The binder covers a largely helical surface of the toxin RelE from Alphaproteobacteria, where small and hydrophobic side chains form a patch bordered by polar and charged groups. The binder itself is a helical minibinder of 85 residues. Nothing here rests on measurement: every structure and every effect on binding is a computed prediction.

Target sequence: MQIVSKKTLVAFWTRHPQAKGPLTAWYLAVDKVEWKTSADIKNQFGANVDFVSDNRAIFDIAGNKYRVIVHVSYTYKRVLIKFVGTHAEYAR

Starting binder sequence: MTKIEKFLEKQAEAIEKKFKGEKLSKEAKSAIKFIKEQAKEKGYESIEEQYETAKLAFTALYVKGIISKEEMEENIKKLEELKNQ

This is the structural model for those sequences.
Amino acid sequence: MQIVSKKTLVAFWTRHPQAKGPLTAWYLAVDKVEWKTSADIKNQFGANVDFVSDNRAIFDIAGNKYRVIVHVSYTYKRVLIKFVGTHAEYAR
Amino acid sequence: MTKIEKFLEKQAEAIEKKFKGEKLSKEAKSAIKFIKEQAKEKGYESIEEQYETAKLAFTALYVKGIISKEEMEENIKKLEELKNQ
């Protein structure tokens, strides 16, 4: 999968340096992996991913400290980052 | 030094030694560098944060072709055992 707008991650961890490690790990685990359906994502991330729809997923990062919301295109093999924040920021 | 930190340090050293001098992709080099840095990281607020971040690190190593799927699964299982101690 190609991650679109990596700048969103960089901007977030510039403000939250402790997030750089966990979000870098997430990026590395998603970059160039092949997802054919949402089942592949669920198999890879288990309880750390929830789906709003087959094309919209919410990731829990670093033991629920951070949330990443994405749109997934299975046809174009792209992941667009829609939101990166702390758990508290997401709940607002 | 936690048990997870010791385990990660051993794995990072073994992987780095195995690939010393080899041409690796930028992404593979980043994954190896990341697990080394995580083994030394002391800013975790909880064991759960440390465990989840380490699990992602091994997943990234597998995705980047550094370890096999079986090796990834074995390492994640060991992390679970260490977390529960």

In the starting complex, Phe34 on the binder's second helix lies against target Gly21, Thr24 and Ala25. From the third helix, Leu56 meets target Ala25, Trp26 and Phe45, while Ala60 rests on target Leu28 and Ala29. Salt bridges join binder Glu45 and Glu49 to target Lys65, binder Lys64 to target Asp31, and binder Glu27 to target Lys32. Each trial makes one or more replacements in the parent sequence, meaning the best binder so far, and is judged against it.

Trial 1 makes A31W, after which predicted binding is greatly reduced. Binder Ala31, on the second helix, only grazes target Leu28, and with tryptophan in its place no reliable bound arrangement emerges. A light contact need not imply spare room, and the indole ring probably exceeds the space available.

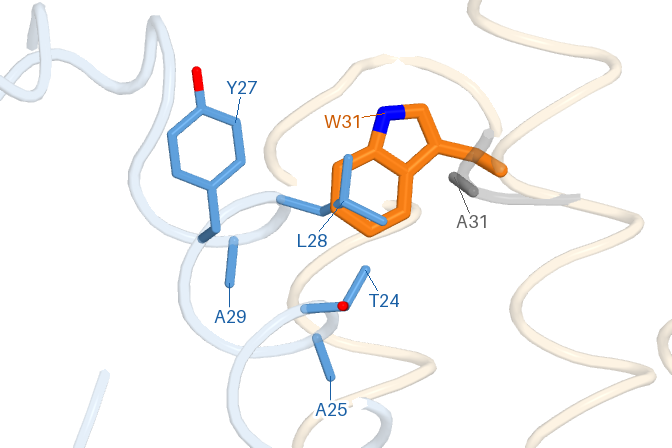
A31W overlaid on the parent pose near target Thr24, Ala25, Leu28 and Ala29, with the old side chain gray, the new one orange and target residues blue. These views use one predicted model apiece and draw its polar contacts as dashes; the text follows the consensus of the predictions, so the two can differ.

Introduced in trial 2, K55N+L56Y is a severe setback for modelled binding. On the binder's third helix, Lys55 brushes target Asn48 and Leu56 sits against target Ala25, Trp26 and Phe45; the variant cannot be placed with confidence. Tyrosine may be too large and polar for the leucine site, although the pairing prevents blaming either replacement alone.

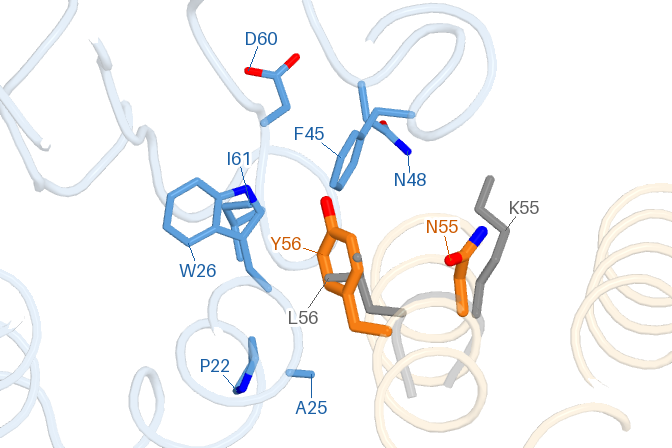
K55N+L56Y, with target residues including Ala25, Trp26, Phe45 and Asn48.

Introduce A31T, as trial 3 does, and the result is an improvement in predicted binding. Binder Thr31 touches target Leu28 as lightly as alanine does. Nearby, binder Glu27 settles against target Lys32 and loses its close approach to the like-charged target Asp31. The modest extra bulk may adjust the local fit and so ease a repulsion. A31T enters the parent sequence.

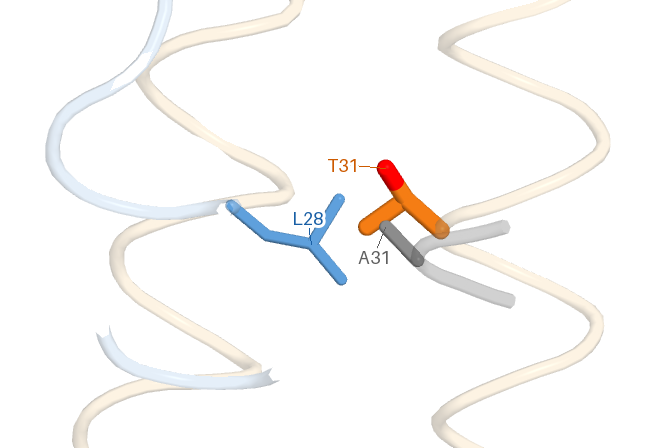
A31T beside target Leu28.

For the E49D+L56F variant of trial 4, the computed affinity declines sharply. In the parent, binder Glu49 lies along target Ala62 and Lys65 and pairs with the lysine's charge, while binder Leu56 occupies the hydrophobic site at target Trp26. The variant yields no dependable complex. Aspartate shortens the acid's reach and phenylalanine puts a rigid ring in place of a branched chain; either could contribute.

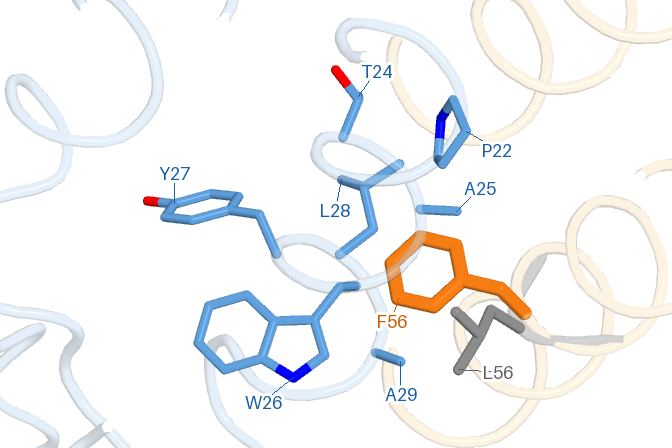
L56F overlaid on the parent pose, with target residues including Pro22, Ala25, Trp26 and Ala29.

In trial 5, F34Q gives a predicted affinity that is badly compromised. Binder Phe34 covers target Gly21, Thr24, Ala25 and Leu28 in the parent, whereas the glutamine variant has no well-defined position on the target. Glycine and alanine leave a shallow stretch of helix that suits a flat ring, and a flexible polar amide is probably a poor substitute.

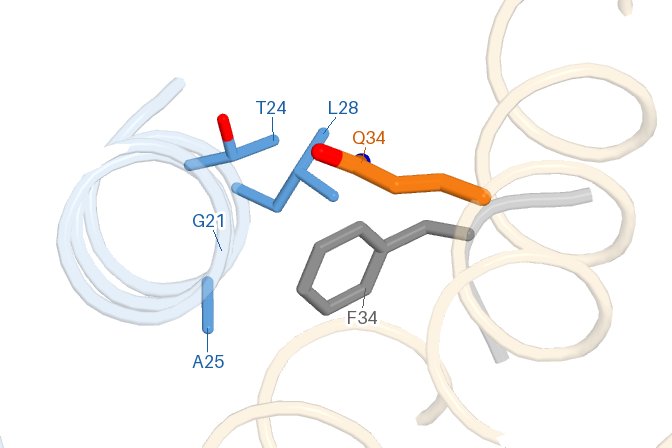
F34Q superimposed on the parent pose beside target Gly21, Thr24, Ala25 and Leu28.

Modelled binding after F34S, in trial 6, is much reduced. The ring's contacts from target Gly21 to Leu28 again give way to an uncertain placement. Since both a short and a longer polar side chain fare badly, the likely requirement is broad nonpolar coverage.

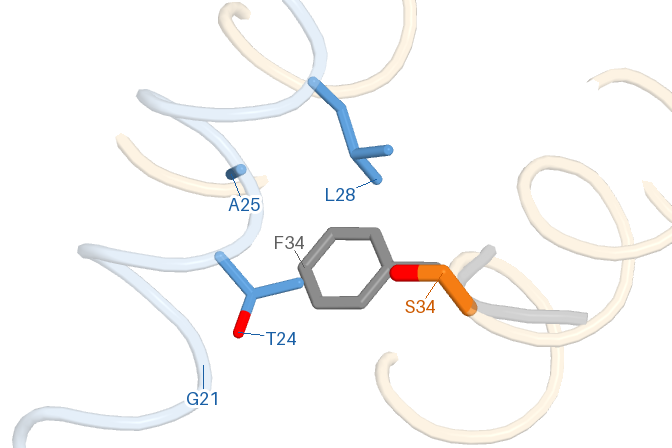
F34S superimposed on the parent pose beside target Gly21, Thr24, Ala25 and Leu28.

Introduced in trial 7, T31Y is a major setback for predicted binding. Binder Thr31 just reaches target Leu28, and the tyrosine variant finds no convincing fit. With alanine and threonine accommodated, but neither tryptophan nor tyrosine, the position appears to have a size limit.

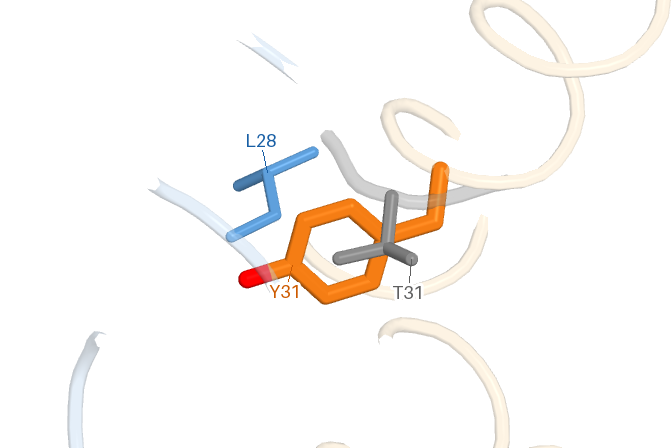
T31Y beside target Leu28.

Make the replacement E49F, as in trial 8, and there is essentially no shift in computed binding. Binder Phe49 gives up the salt bridge to target Lys65 but still lies against that residue and Ala62, and it also reaches target Pro22. Binder Glu52 gains packing against target Ala62. Added nonpolar contact plausibly offsets the lost charge pair. The parent sequence keeps Glu49.

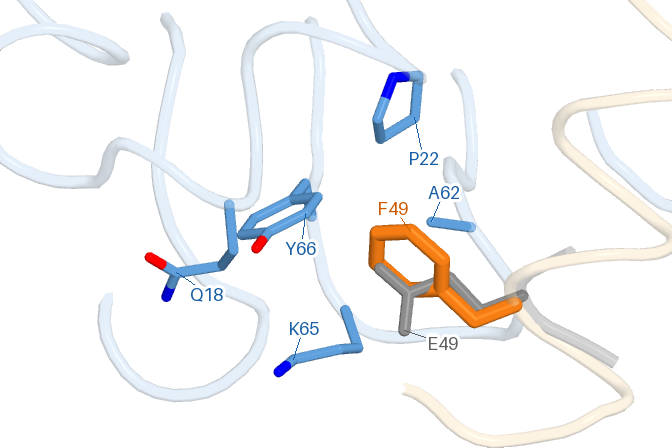
E49F among target Gln18, Pro22, Ala62, Lys65 and Tyr66.

For the I35V+I66V variant of trial 9, the predicted affinity improves. Binder position 35 lies in the second helix and position 66 in a loop, and neither holds a lasting contact with the target before or after. Each side chain loses one carbon, but the contacts do not explain the gain, nor can it be assigned to one replacement. Both are carried forward.

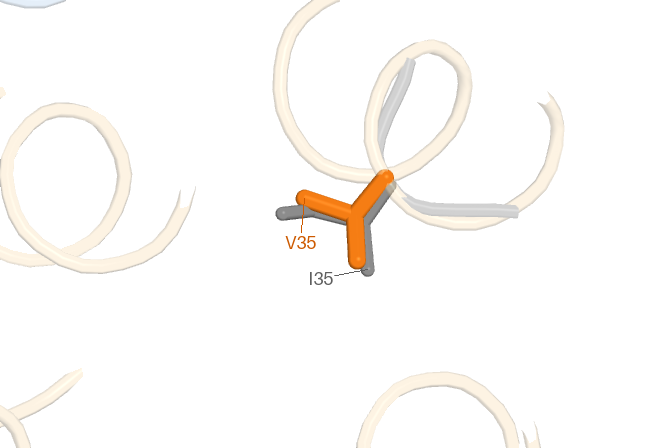
I35V, with no target residue near enough to be drawn.

In trial 10, E27G gives a modelled affinity that is improved. In this parent, Glu27 on the second helix only skims target Lys32, and glycine makes no persistent contact. Binder Lys64 meanwhile exchanges its packing against target Leu28 for a hydrogen bond to that residue's backbone. The new bond, or the removal of an acid near target Asp31, may account for the benefit. E27G joins the parent sequence.

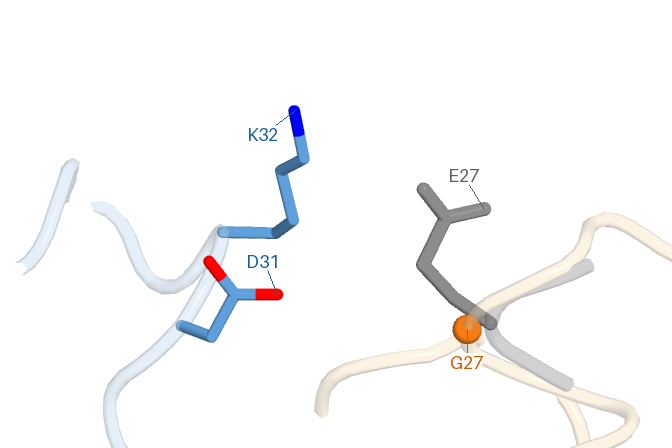
E27G near target Asp31 and Lys32.

Predicted binding after E45K+I76N, in trial 11, is strongly reduced. Glu45, in a binder loop, forms a salt bridge with target Lys65; the lysine replacing it merely brushes target Gln18, Gly21 and Pro22. Binder Glu49 also loses its packing against target Lys65. Charge reversal beside that lysine is a plausible cause. However, although binder position 76 has no stable target contact in either form, asparagine there could unsettle the fourth helix.

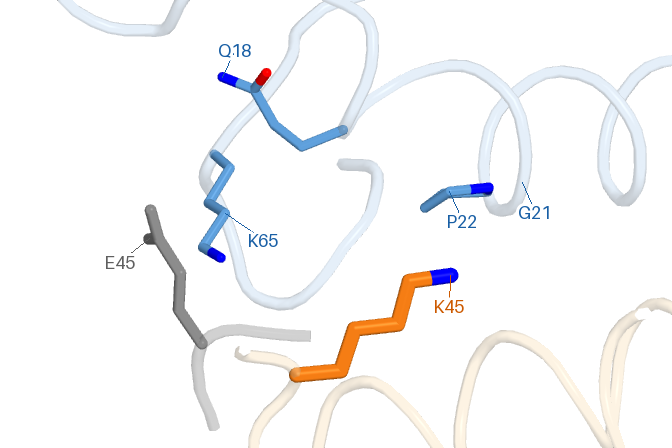
E45K with target Gln18, Gly21, Pro22 and Lys65.

Introduced in trial 12, A60M+K64T is a large setback for computed binding. Binder Ala60 fits against target Leu28 and Ala29, while binder Lys64 hydrogen-bonds to the backbone of target Leu28 and Asp31 and pairs with the aspartate's charge. No trustworthy complex is obtained for the variant. Methionine may crowd a close approach between helices, and threonine lacks lysine's reach and charge, but the two effects are not separated.

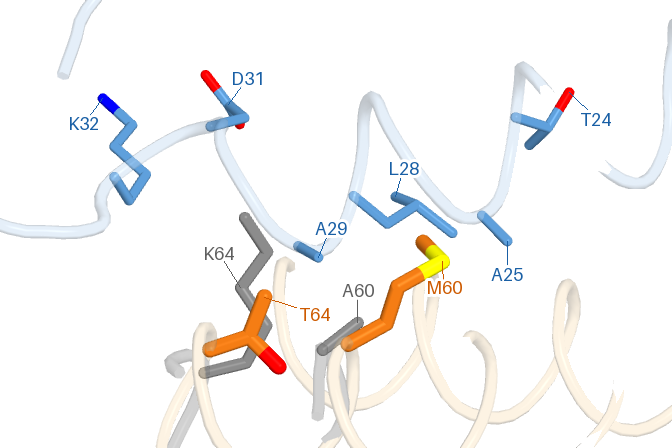
A60M+K64T overlaid on the parent pose, with target residues including Leu28, Ala29, Asp31 and Lys32.

Introduce E5Q, in trial 13, and what follows is an improvement in expected binding. Neither glutamate nor glutamine at this position in the binder's first helix engages the target steadily. The replacement removes a negative charge, but the contacts offer no explanation for the result. E5Q is retained in the parent sequence.

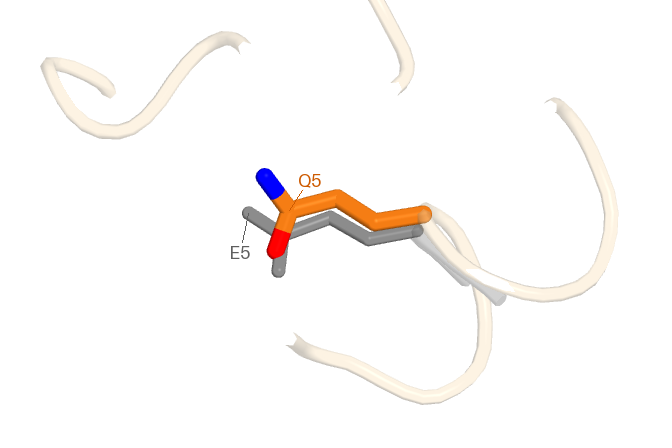
E5Q, with no target residue close enough to appear.

For the L56G variant of trial 14, the predicted affinity declines steeply. Glycine removes the side chain that meets target Ala25, Trp26 and Phe45, and the binder's placement becomes uncertain. Because this replacement is made alone, it shows that position 56 matters in its own right, probably through hydrophobic packing and perhaps also through leucine's support of the helix.

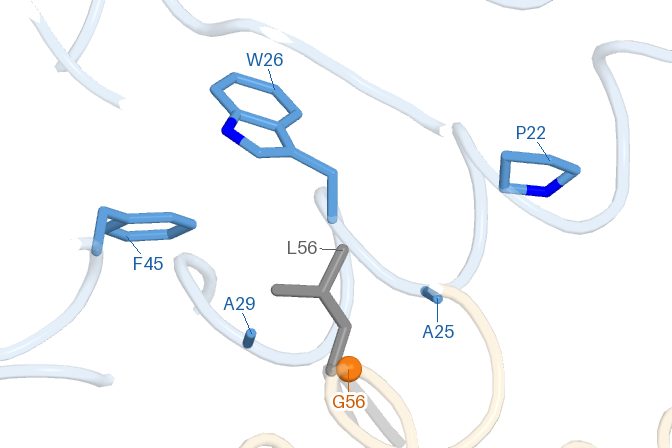
L56G superimposed on the parent pose near target Pro22, Ala25, Trp26, Ala29 and Phe45.

In trial 15, F34E+Y44V gives a computed affinity that is severely compromised. In the parent, Phe34 covers the target helix around Thr24 and Ala25, and the binder's loop residue Tyr44 rests on target Pro22. The variant has no reliable binding mode. A carboxylate on this largely nonpolar patch is likely to be costly, in keeping with the other polar replacements of Phe34, though losing the tyrosine ring may also matter.

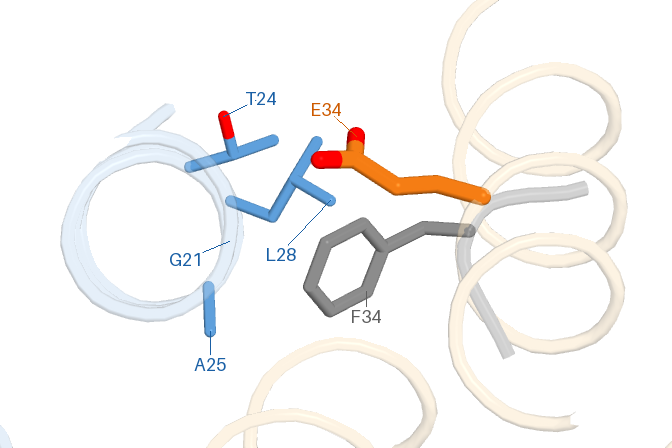
F34E overlaid on the parent pose beside target Gly21, Thr24, Ala25 and Leu28.

Modelled binding after Q38S, in trial 16, is greatly reduced. Gln38, on the binder's second helix, makes only glancing contact with target Gly21, and serine makes none that persists. The binder shifts on the target, so that its Tyr44 no longer rests on target Pro22 and its Glu49 leaves target Ala62. The longer glutamine may help position its neighbours, a role that its own slight contact would understate.

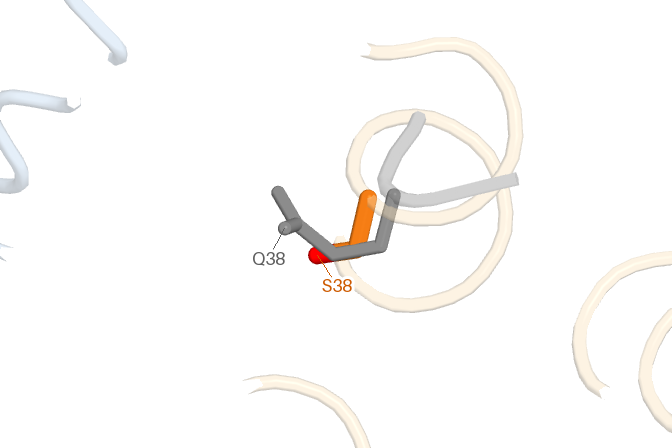
Q38S with the parent binder laid onto the new pose and no target residue near enough to be drawn.

The best design of the series carries E5Q+E27G+A31T+I35V+I66V. It is predicted to bind far better than the starting sequence, and its interface is modelled with confidence.

Final binder sequence: MTKIQKFLEKQAEAIEKKFKGEKLSKGAKSTIKFVKEQAKEKGYESIEEQYETAKLAFTALYVKGVISKEEMEENIKKLEELKNQ

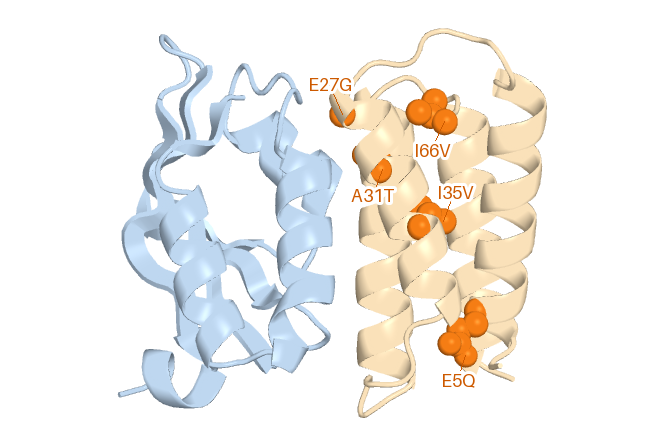
The whole final complex, with the target pale blue, the binder pale orange and the side chains that differ from the start as orange spheres.

Against this surface of RelE, the predictions favor a hydrophobic centre of closely matched size. Its best-supported parts are an aromatic ring at binder position 34, spread over target Gly21, Thr24, Ala25 and Leu28, and leucine at binder position 56, against target Ala25, Trp26 and Phe45. Small binder side chains flank target Leu28, with threonine preferred at 31 and alanine retained at 60. Glutamine is favored over serine at binder position 38, apparently helping to keep Tyr44 on target Pro22.

At the rim, the favored design pairs its Glu45 with target Lys65 and its Lys64 with target Asp31, although the evidence for these, as for Ala60, comes from double replacements. Binder position 49 accepts either glutamate or phenylalanine. Glycine at 27, glutamine at 5 and the valine pair at 35 and 66 improve the binder's predicted affinity without steady target contact. The changes to avoid in the binder are polar residues at 34, large aromatic rings at 31, glycine at 56 and serine at 38. With less certainty about the individual replacements, the predictions also disfavor aromatic residues at 56, added bulk at 60, and reversing or removing the charges at 45 and 64.